A binder for this site on a bacterial toxin has to satisfy two kinds of chemistry at once. Aromatic rings, which tend to favor burial, share the surface with acidic side chains, which need water or a polar partner. Here a nanobody is mutated one residue at a time against that surface. All structures and changes in binding are computed predictions, not measurements.

Target: MYEWDEDKEARNRAKHRIGFSSVWQFEWDTAVYERDDRYDYGEERFRAFGYIGERPFCLVYTPRGENLRIISLRPMHEKEARRYGISKR

Starting nanobody: QVQLVESGGGLVQAGGSLRLSCAASGISSSHMIMAWYRQDPGKQRALVARIDLGDYTKYDDSVKGRFTISRDNAKNTVHLQMNSLKPEDTAVYYCNALNLVTGERYWGQGTQVTVSS

A model of the two together, with the target as the first chain:
Amino acid sequence: MYEWDEDKEARNRAKHRIGFSSVWQFEWDTAVYERDDRYDYGEERFRAFGYIGERPFCLVYTPRGENLRIISLRPMHEKEARRYGISKR
Amino acid sequence: QVQLVESGGGLVQAGGSLRLSCAASGISSSHMIMAWYRQDPGKQRALVARIDLGDYTKYDDSVKGRFTISRDNAKNTVHLQMNSLKPEDTAVYYCNALNLVTGERYWGQGTQVTVSS
Repeated sequence: MYEWDEDKEARNRAKHRIGFSSVWQFEWDTAVYERDDRYDYGEERFRAFGYIGERPFCLVYTPRGENLRIISLRPMHEKEARRYGISKR
Repeated sequence: QVQLVESGGGLVQAGGSLRLSCAASGISSSHMIMAWYRQDPGKQRALVARIDLGDYTKYDDSVKGRFTISRDNAKNTVHLQMNSLKPEDTAVYYCNALNLVTGERYWGQGTQVTVSS
């Protein structure tokens, strides 16, 4: 199951104009994965770069028991998409 | 180590049904996406059906309404119920697992499905 904090979801929706429920359409098959080591979060965090529809997104998440907890979901910037080899289609 | 073992393939007449099963061992299914792919001779493997976390499913258009993917996380097993089979469904079917924490993919050895007219 996916899970998330409702306040974070609301802030993500306001800032990026996408709700966390869009994760159900995230294309994991072709996503690029990496561990998110930018900070010491006190937990393991991961980033997946992949498509929702024709647009590339960056999804940040952490495992929580049998669930994945969604931390943020945002469109990839064009330069970022080129860096990870995921272009608009 | 991680193993995916397919079963349930075989020869069936057009219009018939088969149920493919894939048992996963050496892996926890809690963060796994499971799928069935098919491969025709000389072609790349193509997605047939996928089941994500929370049992969200995606199907190739050619099999919608005829095939159903399901998962039993307690048994680390994924199934593909194949109904109304057609000769063009003839292929080797592969079970696939994707670990969302590591990004690692695992493949089974494949099971042959042959549909005769």

Numbering runs sequentially along each chain rather than following an antibody scheme.

## Trial 1: D52E

The starting design has no reliable pose, so the contacts of its CDR2 residue Asp52 are unknown. Is D52E expected to increase affinity?

Result: Yes, an increase is expected, and this becomes the current lead. Glu52 only grazes the target's Trp24 and Trp28, which hardly explains the gain.

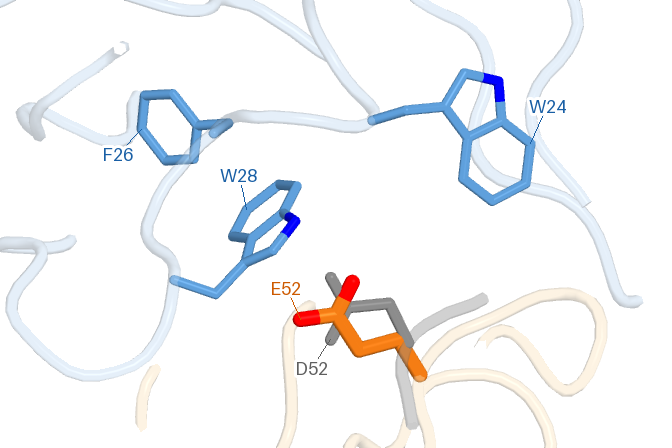
D52E, with the old side chain gray, the new one orange, and target residues Trp24, Phe26 and Trp28 blue. The close-ups each come from a single predicted structure, whose polar contacts are dashed; some don't hold up in repeat predictions, and the text doesn't count them.

## Trial 2: L53F

Leu53 in CDR2 rests against the target's Tyr2 and Leu68. Is the L53F variant going to bind worse?

Result: Yes, worse in the prediction, so Leu53 stays. Phe53 keeps both partners and adds target Met1, but the nanobody's His31 loses its contacts with target Asn67 and Leu68. The larger ring may displace that residue.

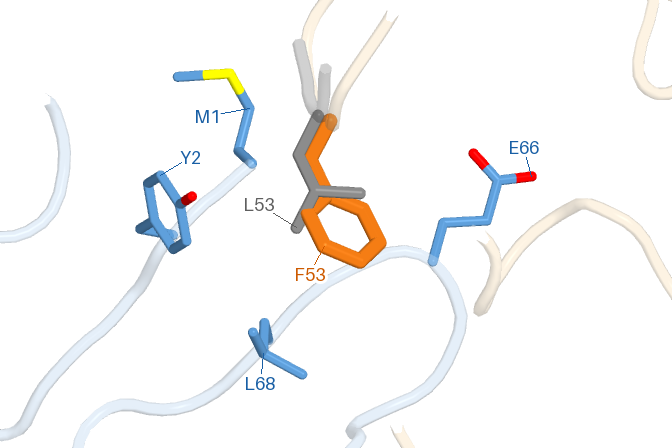
L53F with target Met1, Tyr2, Glu66 and Leu68.

## Trial 3: I33V

Ile33 in CDR1 lies against the target's Trp28. Is it true that I33V would impair recognition?

Result: Not true; predicted recognition stays about steady, and Ile33 is retained. Valine makes no consistent contact, but a new hydrogen bond from the nanobody's Arg105 to the target's Ala31 backbone may compensate.

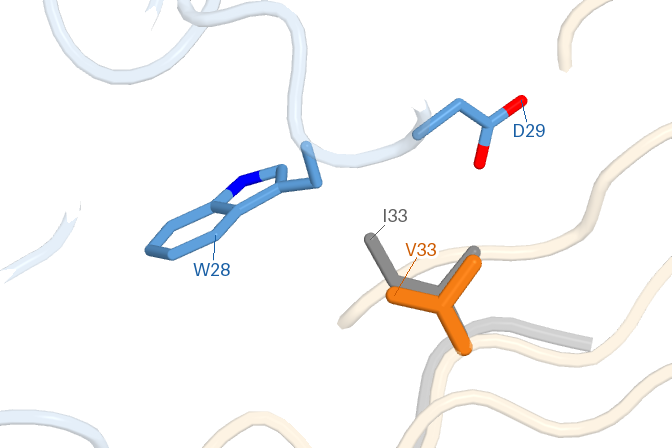
I33V with target Trp28 and Asp29.

## Trial 4: G54Y

Gly54 in CDR2 just brushes the target's Met1. Should G54Y raise affinity?

Result: No; a large decrease is expected, and Gly54 stays. The variant cannot be placed reliably. The loop may lack room for a ring, or need glycine's backbone freedom.

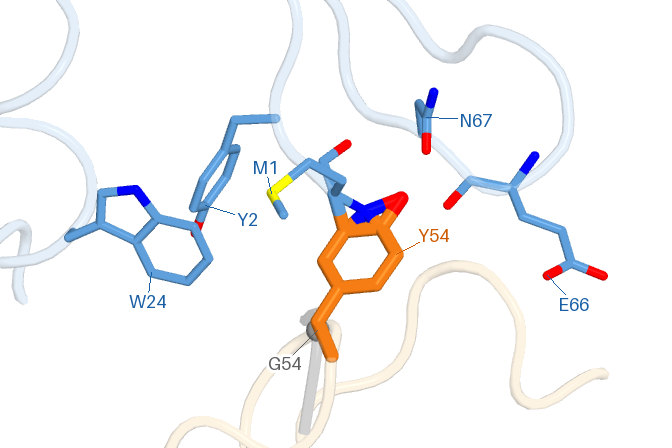
G54Y with target Met1, Tyr2, Trp24, Glu66 and Asn67.

## Trial 5: G103L

Gly103 in CDR3 scarcely reaches the target's Tyr33. Will the G103L variant bind worse?

Result: No, it is predicted to bind better, and G103L joins the current lead. Leu103 nestles against target Tyr33, Glu34 and Phe46, while the nanobody's Leu100 gains target Tyr61. Covering these aromatics probably outweighs the contacts lost by the nanobody's His31 and Leu98, with target Pro63 and Trp28 respectively.

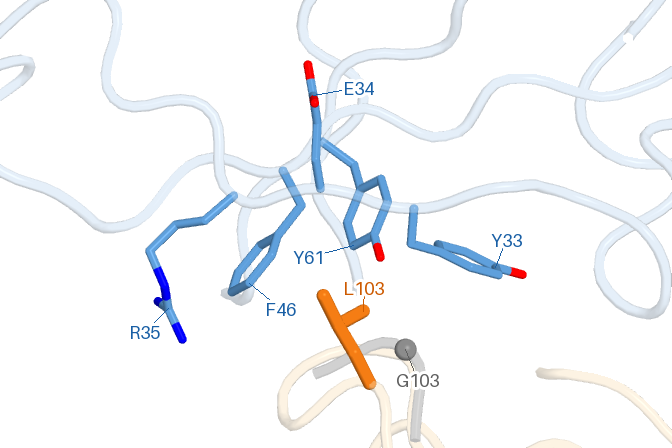
G103L with target Tyr33, Glu34, Arg35, Phe46 and Tyr61.

## Trial 6: R50N

Arg50 in CDR2 leans on the target's Asp29. Would R50N impair recognition?

Result: No; modelled recognition improves greatly, and R50N is carried forward. Asn50 both touches and hydrogen-bonds to Asp29, and the nanobody's framework Leu47 now meets it too. A short, well-placed donor apparently suits this carboxylate better than a long cation, even though the nanobody's Glu52 now brings a like charge nearby.

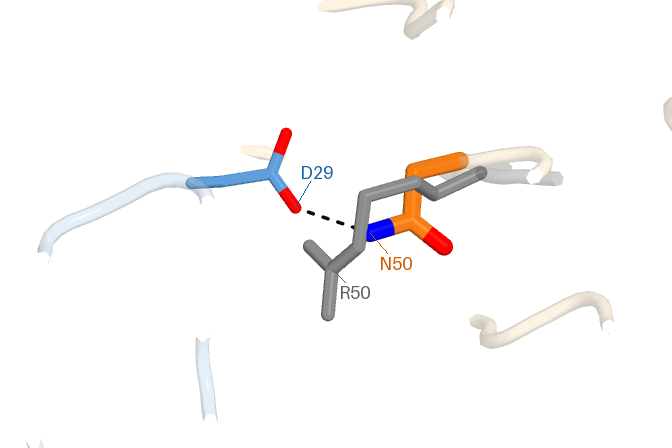
R50N with target Asp29.

## Trial 7: L100Q

Leu100 in CDR3 sits among the target's Trp28, Tyr33, Tyr61 and Leu68, and its backbone hydrogen-bonds to Tyr61. Is L100Q expected to strengthen binding?

Result: No; a large loss is expected, so Leu100 remains. Gln100 keeps the backbone bond but stops packing against both tyrosines, while the nanobody's Leu53 gains target Met1. A polar amide is probably a poor match for this hydrophobic cluster.

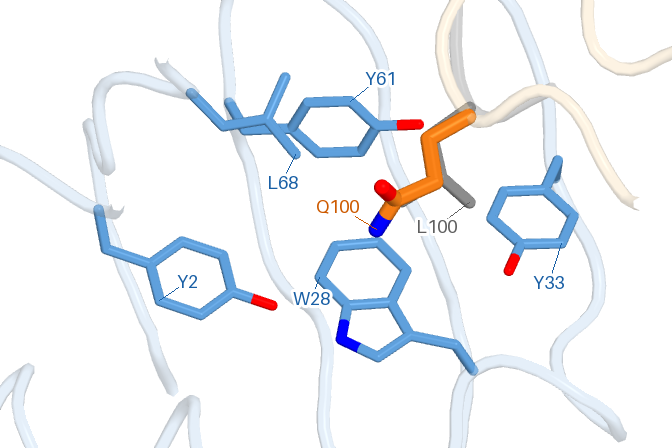
L100Q with target Tyr2, Trp28, Tyr33, Tyr61 and Leu68.

## Trial 8: N50Y

The current lead's Asn50 hydrogen-bonds to the target's Asp29. Is the N50Y variant going to bind worse?

Result: Yes, far worse as computed, and Asn50 stays. Tyr50 touches Asp29 without the hydrogen bond. The nanobody's Glu52 gains bonds to target Tyr2 and Trp28, but its Ser30 and Lys58 lose theirs to target Glu66 and Trp24. The bulky ring seems to shift the wider interface.

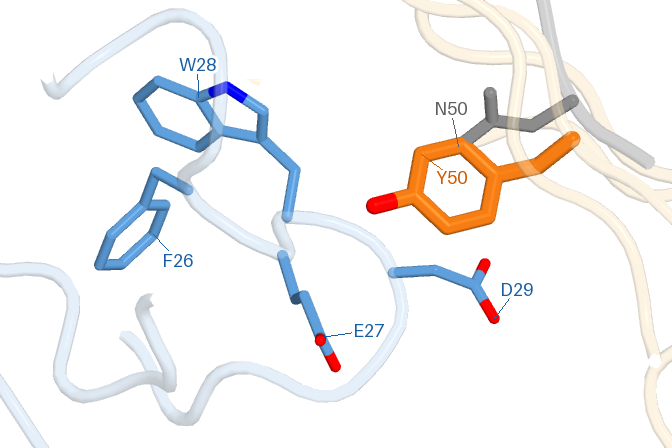
N50Y with target Phe26, Glu27, Trp28 and Asp29.

## Trial 9: R105Y

Arg105 in CDR3 hydrogen-bonds to the backbone of target Asp29. Is it true that R105Y would harm recognition?

Result: True; predicted recognition falls sharply, so Arg105 is kept. Tyr105 finds no lasting contact, probably because its rigid ring cannot deliver a donor where arginine's flexible chain does.

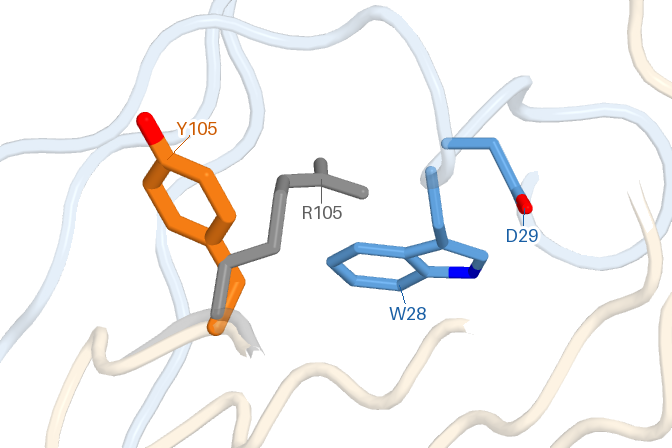
R105Y with target Trp28 and Asp29.

## Trial 10: L100P

The nanobody's Leu100 meets target Trp28, Tyr33, Tyr61 and Leu68, with a backbone bond to Tyr61. Should L100P increase affinity?

Result: No; a steep decrease is expected, with no dependable pose, and Leu100 stays. Proline lacks a backbone NH and has less reach, so it may disrupt both bonding and packing.

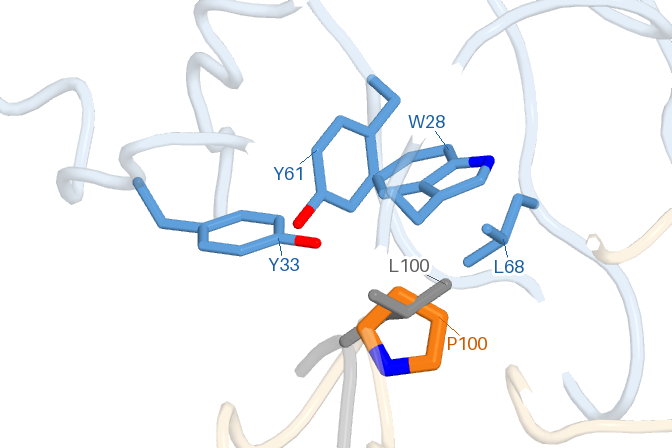
L100P with target Trp28, Tyr33, Tyr61 and Leu68.

## Trial 11: N50H

The amide of the nanobody's Asn50 bonds to target Asp29. Will the N50H variant bind worse?

Result: Yes, worse binding is predicted, and Asn50 remains. His50 only skims Asp29, and the nanobody's Leu47 loses that contact. Arginine, tyrosine and histidine can all donate hydrogen bonds, yet none makes this one, suggesting that size and geometry decide.

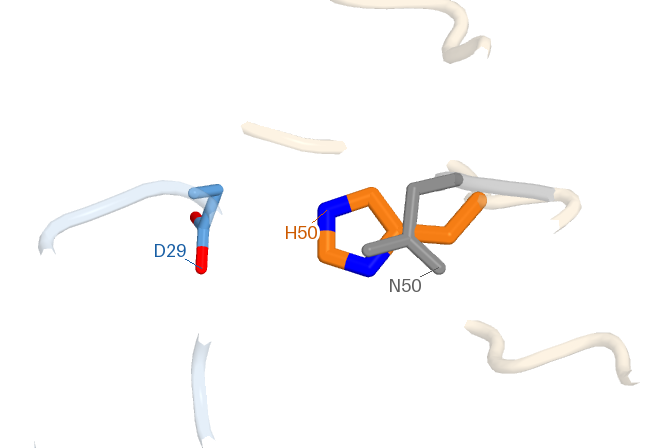
N50H with target Asp29.

## Trial 12: L103D

The current lead's Leu103 covers the target's Tyr33, Glu34 and Phe46. Would L103D impair recognition?

Result: Yes; modelled recognition is severely impaired, no clear pose emerges, and Leu103 is retained. Aspartate would put a negative charge against two rings and beside Glu34, probably adding repulsion to the cost of shedding water.

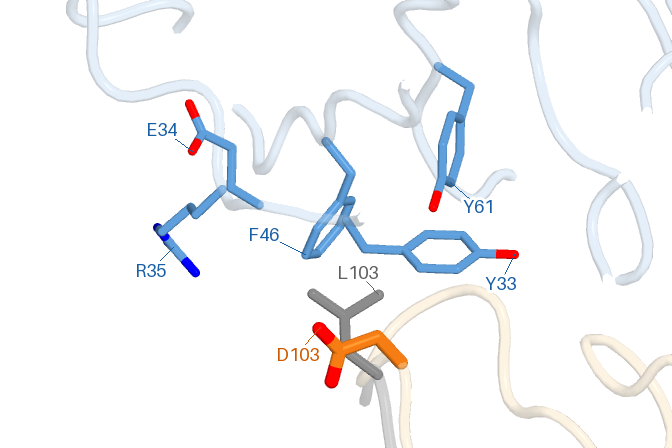
L103D with target Tyr33, Glu34, Arg35, Phe46 and Tyr61.

## Trial 13: A35E

Ala35 in CDR1 lightly touches the target's Asp29. Is A35E expected to improve affinity?

Result: No; a large drop is expected, so Ala35 stays. The variant has no trustworthy pose, but glutamate would plausibly crowd and repel Asp29.

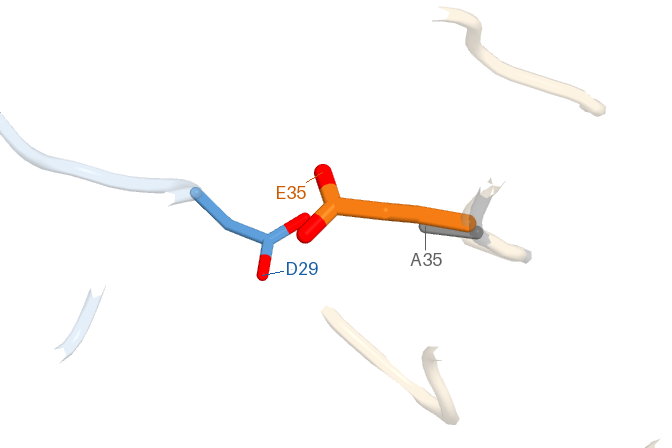
A35E laid onto the earlier design's pose, with target Asp29.

## Trial 14: I33D

The nanobody's Ile33 presses against the target's Trp28. Is the I33D variant going to bind worse?

Result: Yes, far worse in the prediction, with no settled pose, and Ile33 stays. Since valine is tolerated, lost packing alone is an unlikely cause. A charge beside the target's Trp28 and acidic Asp29 is more plausible.

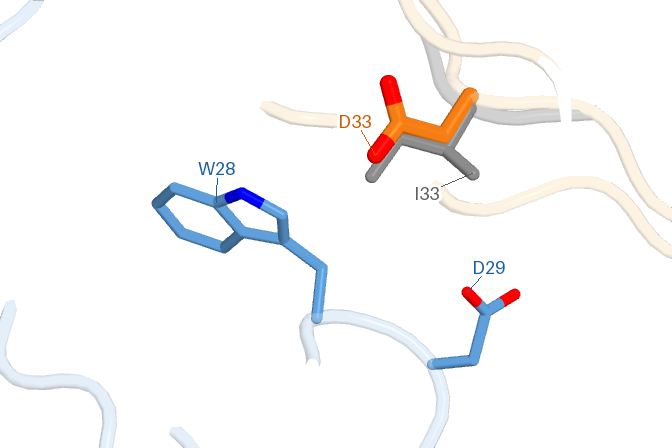
I33D laid onto the earlier design's pose, with target Trp28 and Asp29.

## Trial 15: S30N

Ser30 in CDR1 hydrogen-bonds to the target's Glu66. Is it true that S30N would weaken recognition?

Result: Not true; computed recognition is about the same, and the current lead keeps Ser30. Asn30 makes only glancing contact with Glu66, so this hydrogen bond appears to contribute little.

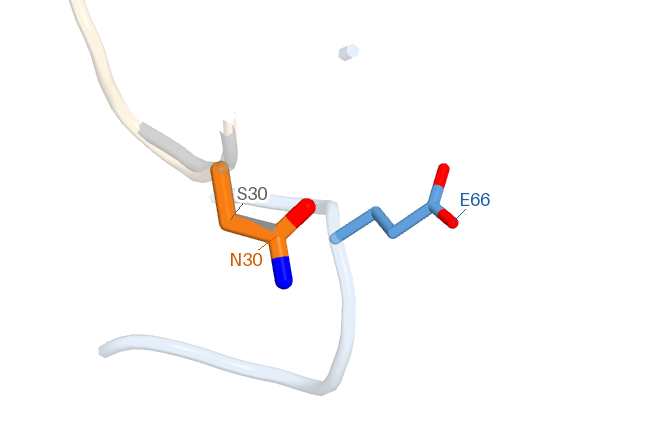
S30N with target Glu66.

## Trial 16: E52F

The nanobody's Glu52 sits near the like charge of target Asp29. Should E52F raise affinity?

Result: No; a large decrease is expected, and Glu52 stays. Phe52 lies against target Trp28 and Asp29. The nanobody's Lys58 trades its bonds to the target backbone at Trp24 and Phe26 for a salt bridge with target Glu27, and framework Leu47 loses Asp29. That rearrangement probably costs more than removing the repulsion saves.

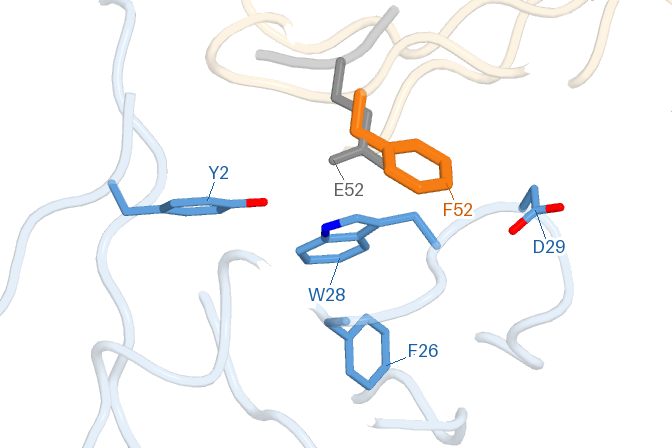
E52F with target Tyr2, Phe26, Trp28 and Asp29.

## What this target wants

The best design carries D52E, G103L and R50N. It is predicted to bind far better than the start, with a confidently modelled interface.

Final nanobody: QVQLVESGGGLVQAGGSLRLSCAASGISSSHMIMAWYRQDPGKQRALVANIELGDYTKYDDSVKGRFTISRDNAKNTVHLQMNSLKPEDTAVYYCNALNLVTLERYWGQGTQVTVSS

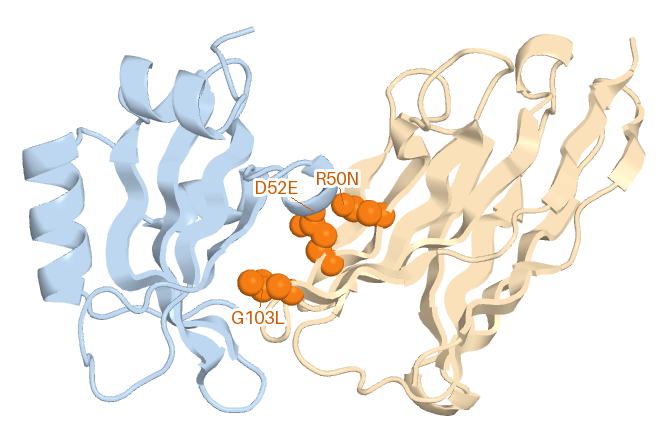
The final complex, with the target pale blue, the nanobody pale orange, and the side chains changed by R50N, D52E and G103L as orange spheres.

The predictions favor hydrophobic CDR3 side chains over the target's aromatics: Leu100 against Trp28, Tyr33 and Tyr61, and Leu103 against Tyr33 and Phe46. For target Asp29, they favor well-placed donors from the nanobody, with compact Asn50 bonding to the side chain and long Arg105 to the backbone.

Elsewhere on the nanobody, they favor isoleucine or valine at 33, leucine over phenylalanine at 53, and keeping the small Ala35 and Gly54. Glutamate is the best residue tried at 52 despite the nearby like charge, while position 30 accepts serine or asparagine.

They argue against acidic side chains at nanobody positions 33, 35 and 103, glutamine or proline at 100, and the rings tried at 50, 52, 53, 54 and 105. On this surface, a ring that adds contacts locally can cost hydrogen bonds elsewhere.